User: The target is ferredoxin:thioredoxin reductase from the Asgard group.

Target sequence: MKEKTAEDVSKYVKQVADKRGWILHPNDDGTLDMLVDGLKDYYNRVGYFNCPCRDSYEDMKFDRDIMCPCDYAQPDIDEFGRCYCALFLDPDFDFKVEIEMIPERRPEEKW

Starting nanobody, numbered sequentially along the chain: EVQLVESGGGVVQPGGSLRLSCVASRITEIPLLMAWYRQTPGNQRDWLATILKKGLIAYADSVKGRFTVSRDNAKNTVYLQMNSLRPEDTALYYCRDSGNFYWGQGTLVTVSS

This is the structural model for those sequences.
């Protein structure tokens, strides 16, 4: 299995954002780099991209809804302007407006 | 109306240590992404460290090995342990919710002989 680099994963998340009409976290505080590293390390260990902010079963059968980009990203972006990890943002996100911490949209039975 | 409140700043001699705290209030859970910054007069805020709720951490090169970020999720608190302090570490230190882009009010650290 060919391991992915941080550059590979950065390209992947950029392609996801472009395809979905989203933007990435501005990386003004290393957040994007940290999330990219988390995705990379998980992929190289388990074999798929999973949400870096959620606990994983490490079994695609049970993680399908939280594979990155997750099933909850678009509804969270529509409602709050960002996904749960803040990796993906609404392109019109207003960084000057304080938003409340978003709740977990994943049904509890899947935690 | 989330509030981030920094504390623990003060005056310390070069080579000394301080531990800063950032408490998130008016919420039931600590924010997922918390960061520390500092600012000197006339300059932009400089990023220092970011910590994810699950324990992933990133540091700026300027503070690696001297500063340690940690979190206590039960207390809704993030810490910045600063060791081997130098006069150039003198600054107003801010915590930030990097997922929701809230800033704290800052706590002043002065490193002076």
């Amino acid at each position: 299995m060919k391991e992915k680099t941080a550059e590979d994963v950065s390209k992947y998340v950029k392609q996801v954002a472009d395809k979905r009409g989203w933007i990435l976290h501005p990386n003004d505080d290393g957040t994007l780099d940290m999330l990219v590293d988390g995705l990379k390390d998980y992929y190289n260990r388990v074999g798929y991209f999973n949400c870096p902010c959620r606990d994983s079963y490490e079994d695609m059968k049970f993680d399908r809804d939280i594979m990155c980009p997750c099933d909850y990203a678009q509804p969270d972006i529509d409602e709050f302007g960002r996904c749960y990890c803040a990796l993906f943002l609404d392109p019109d996100f207003d960084f000057k407006v304080e938003i409340e911490m978003i709740p977990e949209r994943r049904p509890e039975e899947k935690w | 109306e989330v509030q981030l409140v920094e504390s623990g700043g003060g005056v310390v001699q070069p080579g000394g240590s301080l531990r800063l705290s950032c408490v998130a209030s008016r919420i039931t859970e600590i924010p997922l992404l918390m960061a520390w910054y500092r600012q000197t007069p006339g300059n932009q805020r400089d990023w220092l460290a970011t910590i994810l709720k699950k324990g992933l951490i990133a540091y700026a090169d300027s503070v690696k090995g001297r500063f340690t970020v940690s979190r206590d999720n039960a207390k809704n608190t993030v810490y910045l342990q600063m060791n081997s302090l130098r006069p150039e570490d003198t600054a107003l230190y801010y915590c930030r919710d990097s997922g929701n882009f809230y800033w704290g009010q800052g706590t002043l650290v002065t490193v002076s002989s």

All structures here are predicted, and the outcomes are computed from them rather than measured.

What happens with tyrosine in place of the binder's Asn100 and asparagine in place of Phe101?

Advisor: The modelled interface deteriorates. Asn100 hydrogen-bonds to target Arg82, and Phe101 rests against target His25, Pro26, Leu89, Phe93 and Phe95. The variant cannot be placed reliably, and the effects of these CDR3 edits cannot be separated. The starting design remains the reference, on which edits are made.

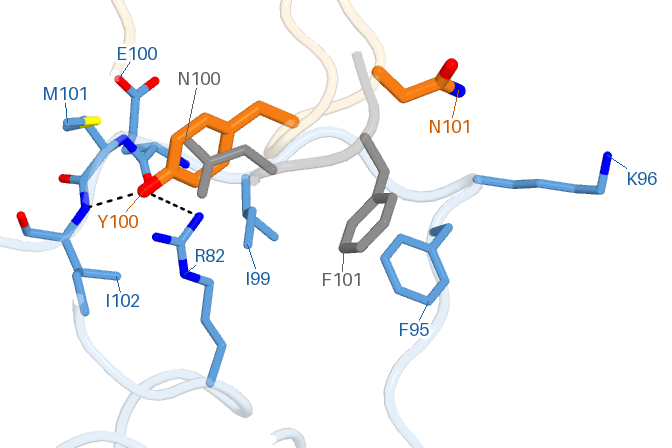
Tyrosine in place of Asn100 and asparagine in place of Phe101 near target Arg82 and Phe95, with old side chains gray, new ones orange and target residues blue. Dashes in these pictures mark polar contacts in a single prediction; the text goes by what most predictions agree on, which may be fewer bonds.

User: And leucine in place of Gly99?

Advisor: The modelled interface deteriorates. This CDR3 glycine's backbone hydrogen-bonds to target Arg82. Leucine may be too bulky here, though no dependable pose shows this.

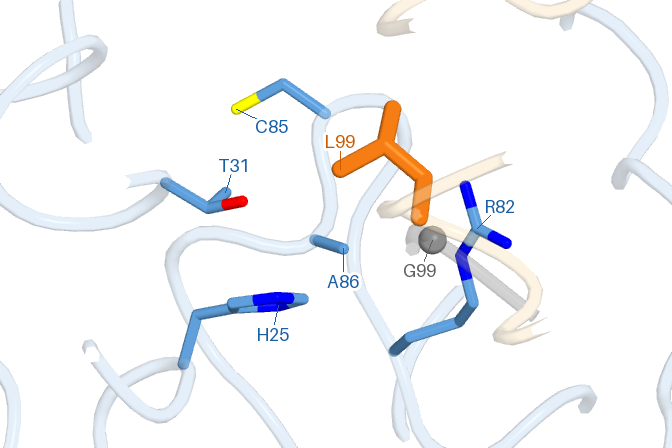
Leucine in place of Gly99, near target His25, Arg82 and Ala86.

User: What about phenylalanine in place of both Arg96 and Ser98?

Advisor: This step makes the modelled interface deteriorate. In CDR3, Arg96 forms salt bridges with target Asp28 and Asp29, and Ser98 hydrogen-bonds to Asp29. Phenylalanine side chains can do neither, a possible explanation, but the variant's placement is uncertain.

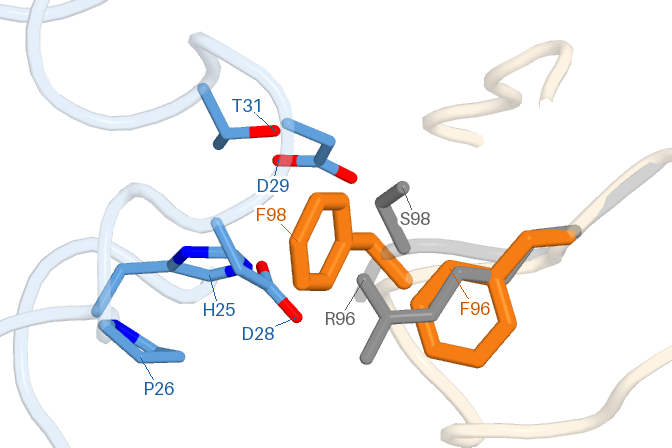
Phenylalanine in place of Arg96 and Ser98, overlaid on the earlier pose near target His25, Asp28 and Asp29.

User: Methionine in place of Leu56, with lysine in place of Tyr102?

Advisor: Again the modelled interface deteriorates. CDR2's Leu56 lies against target Met34, and CDR3's Tyr102 against target Glu98 and Ile99. Without a trustworthy new pose, the cause stays open.

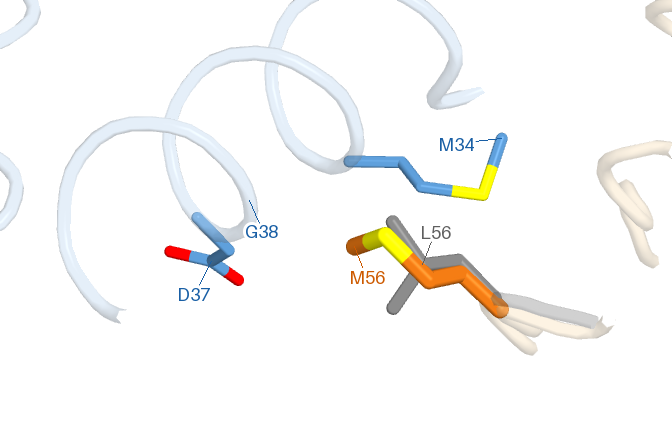
Methionine in place of Leu56, near target Met34, Asp37 and Gly38.

User: Methionine in place of Leu32, with asparagine in place of Leu52?

Advisor: The modelled interface improves, and this becomes the reference. In CDR1, Leu32 meets target Tyr84, while the longer, flexible methionine also reaches Cys53 and Cys85. In CDR2, Asn52 keeps leucine's contact with target Met34 and trades the one with Cys53 for a hydrogen bond to Pro52's backbone. Either edit could be responsible.

Elsewhere, binder Lys53 gains a hydrogen bond to target Tyr84, while the losses include binder Arg96's salt bridge to Asp29.

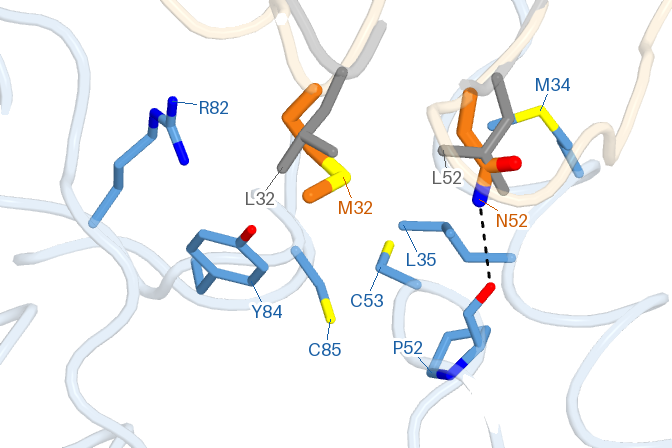
Methionine in place of Leu32 and asparagine in place of Leu52, near target Met34, Pro52, Cys53 and Tyr84.

User: Leucine in place of Ile30, with tyrosine in place of Leu56?

Advisor: The modelled interface deteriorates, and the contacts do not explain why. CDR1's position 30 still grazes target Met101, and Tyr56 meets target Met34, Gly38 and Pro52 as leucine does. Binder Arg96 even regains its salt bridge.

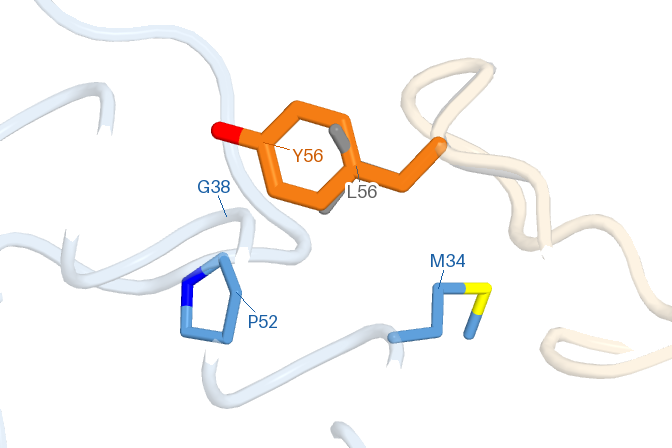
Tyrosine in place of Leu56, near target Met34, Gly38 and Pro52.

User: What does serine in place of Asn100 do?

Advisor: It improves the modelled interface and joins the reference. Serine keeps the backbone-to-backbone hydrogen bond with target Ile99, but gives up the bond to Arg82 and the packing against Ile99 and Met101. Lost contacts do not explain a gain; perhaps the smaller residue fits more easily.

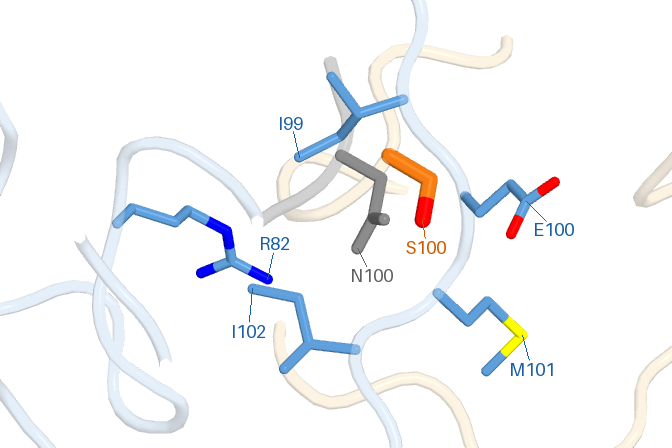
Serine in place of Asn100, near target Arg82, Ile99 and Met101.

User: Valine in place of Ser100, with isoleucine in place of Phe101?

Advisor: The modelled interface deteriorates sharply. Val100 touches target Glu98 and Ile99 but lacks the backbone bond. Phe101 lies against target Phe93, Phe95, Glu98 and Ile99, whereas isoleucine only brushes Phe95 and Lys96. Adjacent beta-branched residues may distort the loop.

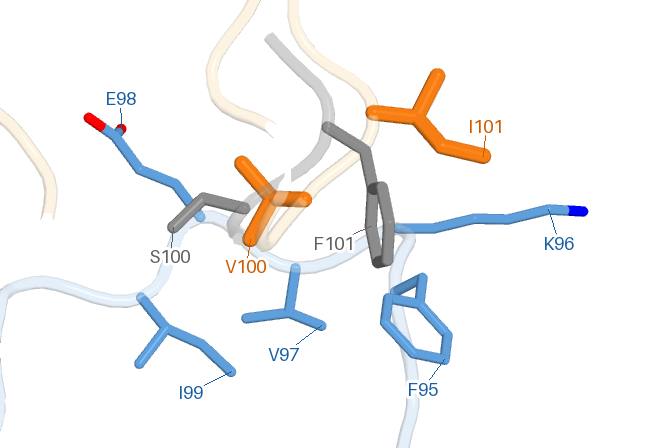
Valine in place of Ser100 and isoleucine in place of Phe101 near target Phe95 and Ile99, with the old binder overlaid on the new pose.

User: How about asparagine in place of Lys54?

Advisor: The modelled interface is essentially unchanged, so lysine stays. At this CDR2 position, both residues touch target Cys53 and hydrogen-bond to Arg54's backbone. Lysine's extra packing against Arg54 seems dispensable.

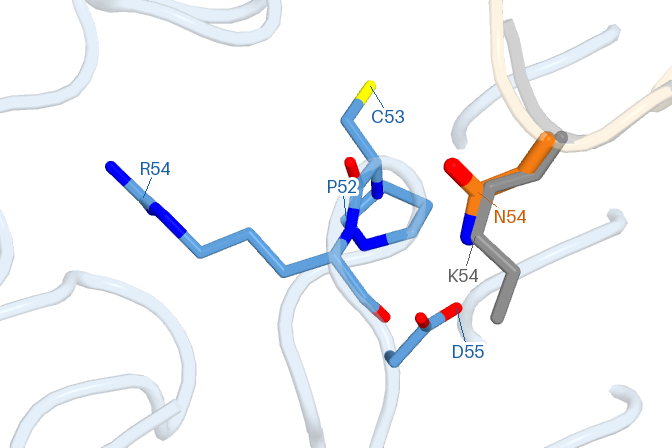
Asparagine in place of Lys54, near target Cys53 and Arg54.

User: Leucine in place of Met32, with asparagine in place of Ser100?

Advisor: Restoring these residues makes the modelled interface deteriorate greatly. Leu32 loses target Cys53, while Asn100 recovers its bond to target Arg82. Binder Lys54 also exchanges its bond to target Arg54 for a salt bridge with Asp55. The earlier serine step suggests that Asn100 contributes, but leucine's share is unknown.

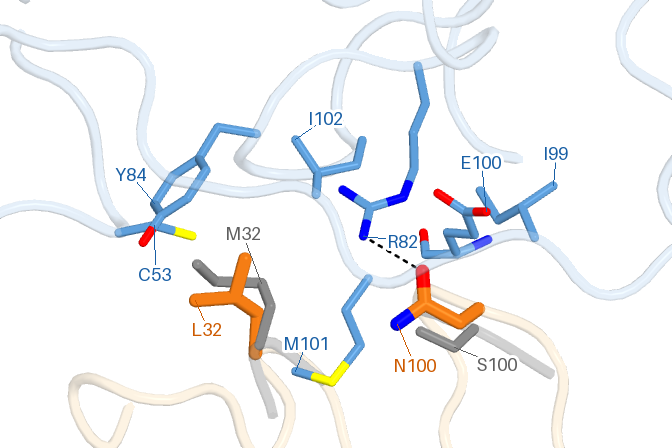
Leucine in place of Met32 and asparagine in place of Ser100, near target Cys53, Arg82 and Tyr84.

User: And serine in place of Met32?

Advisor: The modelled interface deteriorates markedly. Serine hydrogen-bonds to target Tyr84's backbone but loses methionine's packing against Cys53 and Tyr84. Nonpolar reach appears to matter more here than that bond.

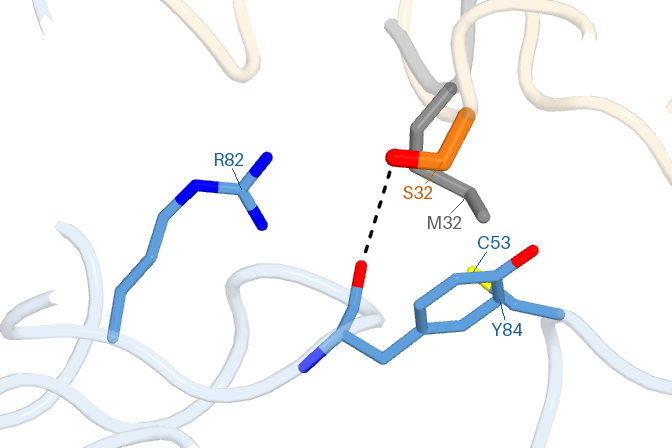
Serine in place of Met32, near target Cys53 and Tyr84.

User: Tyrosine in place of Ser98?

Advisor: This edit brings a large deterioration in the modelled interface. Ser98 now only skims target Asp29, so it has little contact to lose. The ring may lack room, although no reliable pose confirms that.

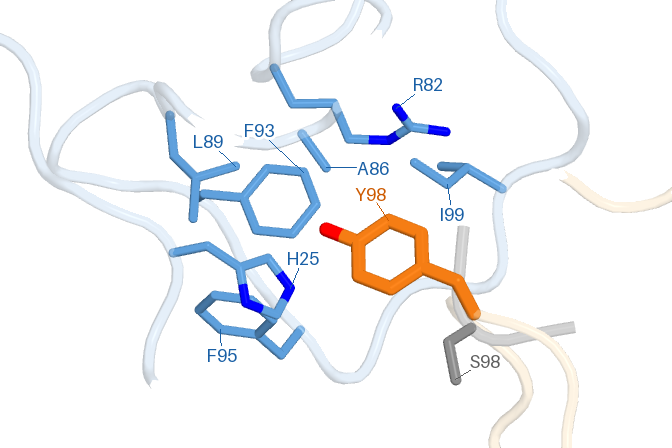
Tyrosine in place of Ser98, near target His25, Arg82 and Phe95.

User: Histidine in place of Ser98, with alanine in place of Gly99?

Advisor: The modelled interface deteriorates severely. His98 meets target His25 and hydrogen-bonds to Asp29, but the binder loses its backbone bonds from position 99 to target Arg82 and from Ser100 to target Ile99. Added bulk at either position may displace the loop.

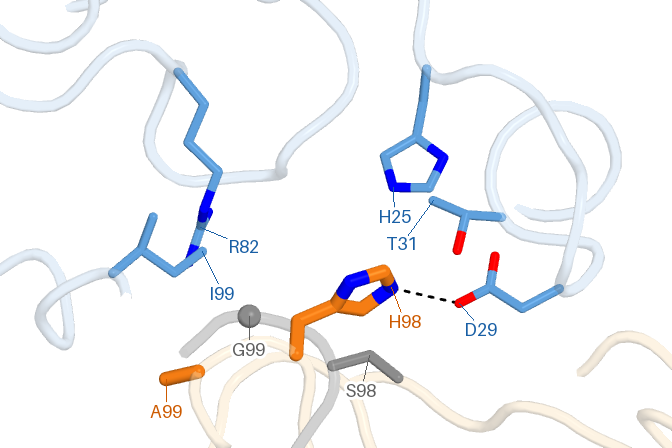
Histidine in place of Ser98 and alanine in place of Gly99, near target His25, Asp29 and Arg82.

User: Isoleucine in place of Leu33?

Advisor: Here the modelled interface deteriorates. CDR1's Leu33 sits against target Thr31, whereas isoleucine only grazes Thr31, Cys85 and Ala86. The two are equal in size, so branching probably matters.

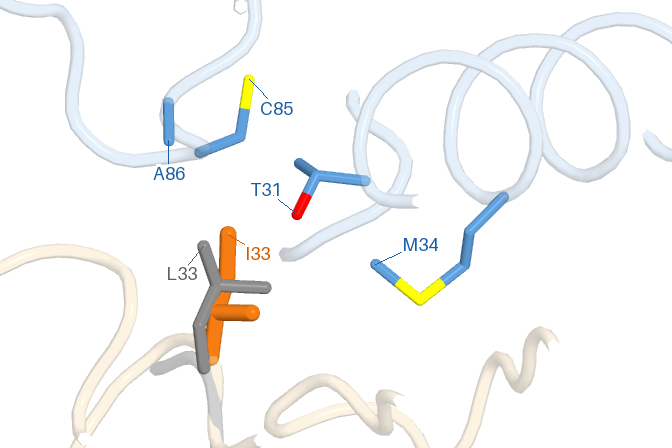
Isoleucine in place of Leu33, near target Thr31, Cys85 and Ala86.

User: What about asparagine in place of Phe101?

Advisor: The modelled interface improves, and the edit enters the reference. The ring's packing against target Phe93, Phe95, Glu98 and Ile99 gives way to a hydrogen bond with Phe95's backbone, which may suit this target loop better. The same edit fares worse alongside Tyr100 in the first step, suggesting that the tyrosine or the earlier background is responsible there.

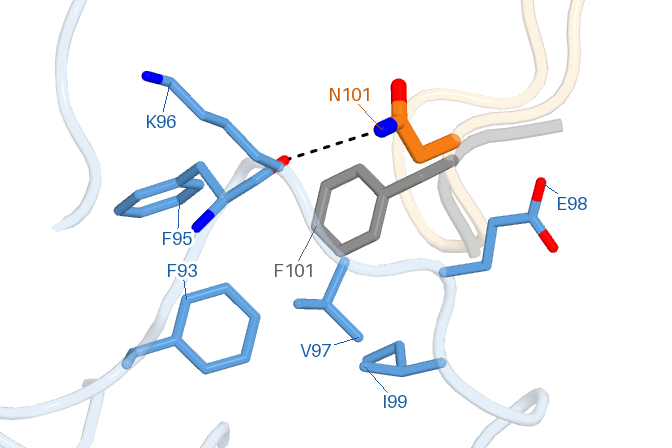
Asparagine in place of Phe101, near target Phe93, Phe95 and Glu98.

User: Threonine in place of Ile57?

Advisor: The modelled interface holds about steady, and the reference keeps isoleucine. Either residue at this CDR2 position scarcely reaches target Met34, which probably explains the indifference.

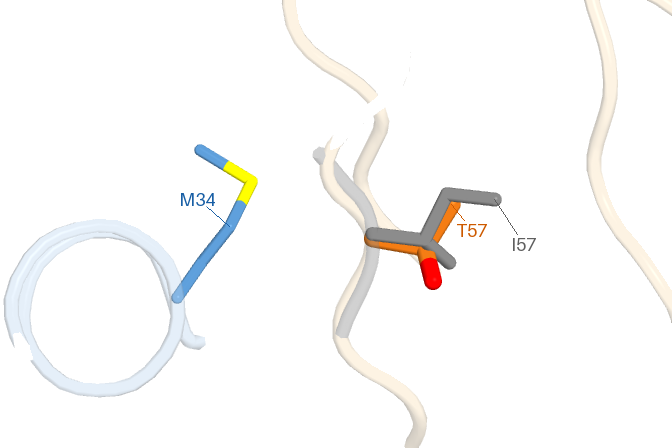
Threonine in place of Ile57, near target Met34.

User: Which design comes out best, and what does this target want?

Advisor: The best carries Met32, Asn52, Ser100 and Asn101. Its interface is confidently predicted and greatly improved over the starting model.

Final sequence: EVQLVESGGGVVQPGGSLRLSCVASRITEIPMLMAWYRQTPGNQRDWLATINKKGLIAYADSVKGRFTVSRDNAKNTVYLQMNSLRPEDTALYYCRDSGSNYWGQGTLVTVSS

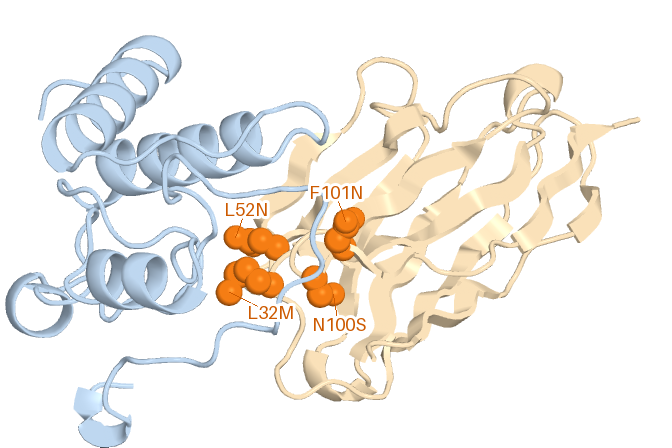
The whole final complex, with the target pale blue, the binder pale orange and side chains that differ from the start as orange spheres.

In CDR1, the predictions favor a long nonpolar side chain at 32, against target Cys53, Tyr84 and Cys85, and leucine at 33, against target Thr31. In CDR2, they favor hydrogen-bonding residues: Thr50, Asn52 and Lys54 engage the target backbone at Asp29, Pro52 and Arg54, and Lys53 engages target Tyr84, though Asn52 is never tested alone. Binder Leu56 covers target Met34, and framework Trp47 meets target Asp29 and Gly30.

In CDR3, they favor small residues at 98 to 100, with Gly99's backbone bonded to target Arg82, and asparagine at 101 to reach target Phe95's backbone. Positions 54 and 57 tolerate the edits tried. The predictions disfavor bulk at 98 to 100, serine at 32 and isoleucine at 33.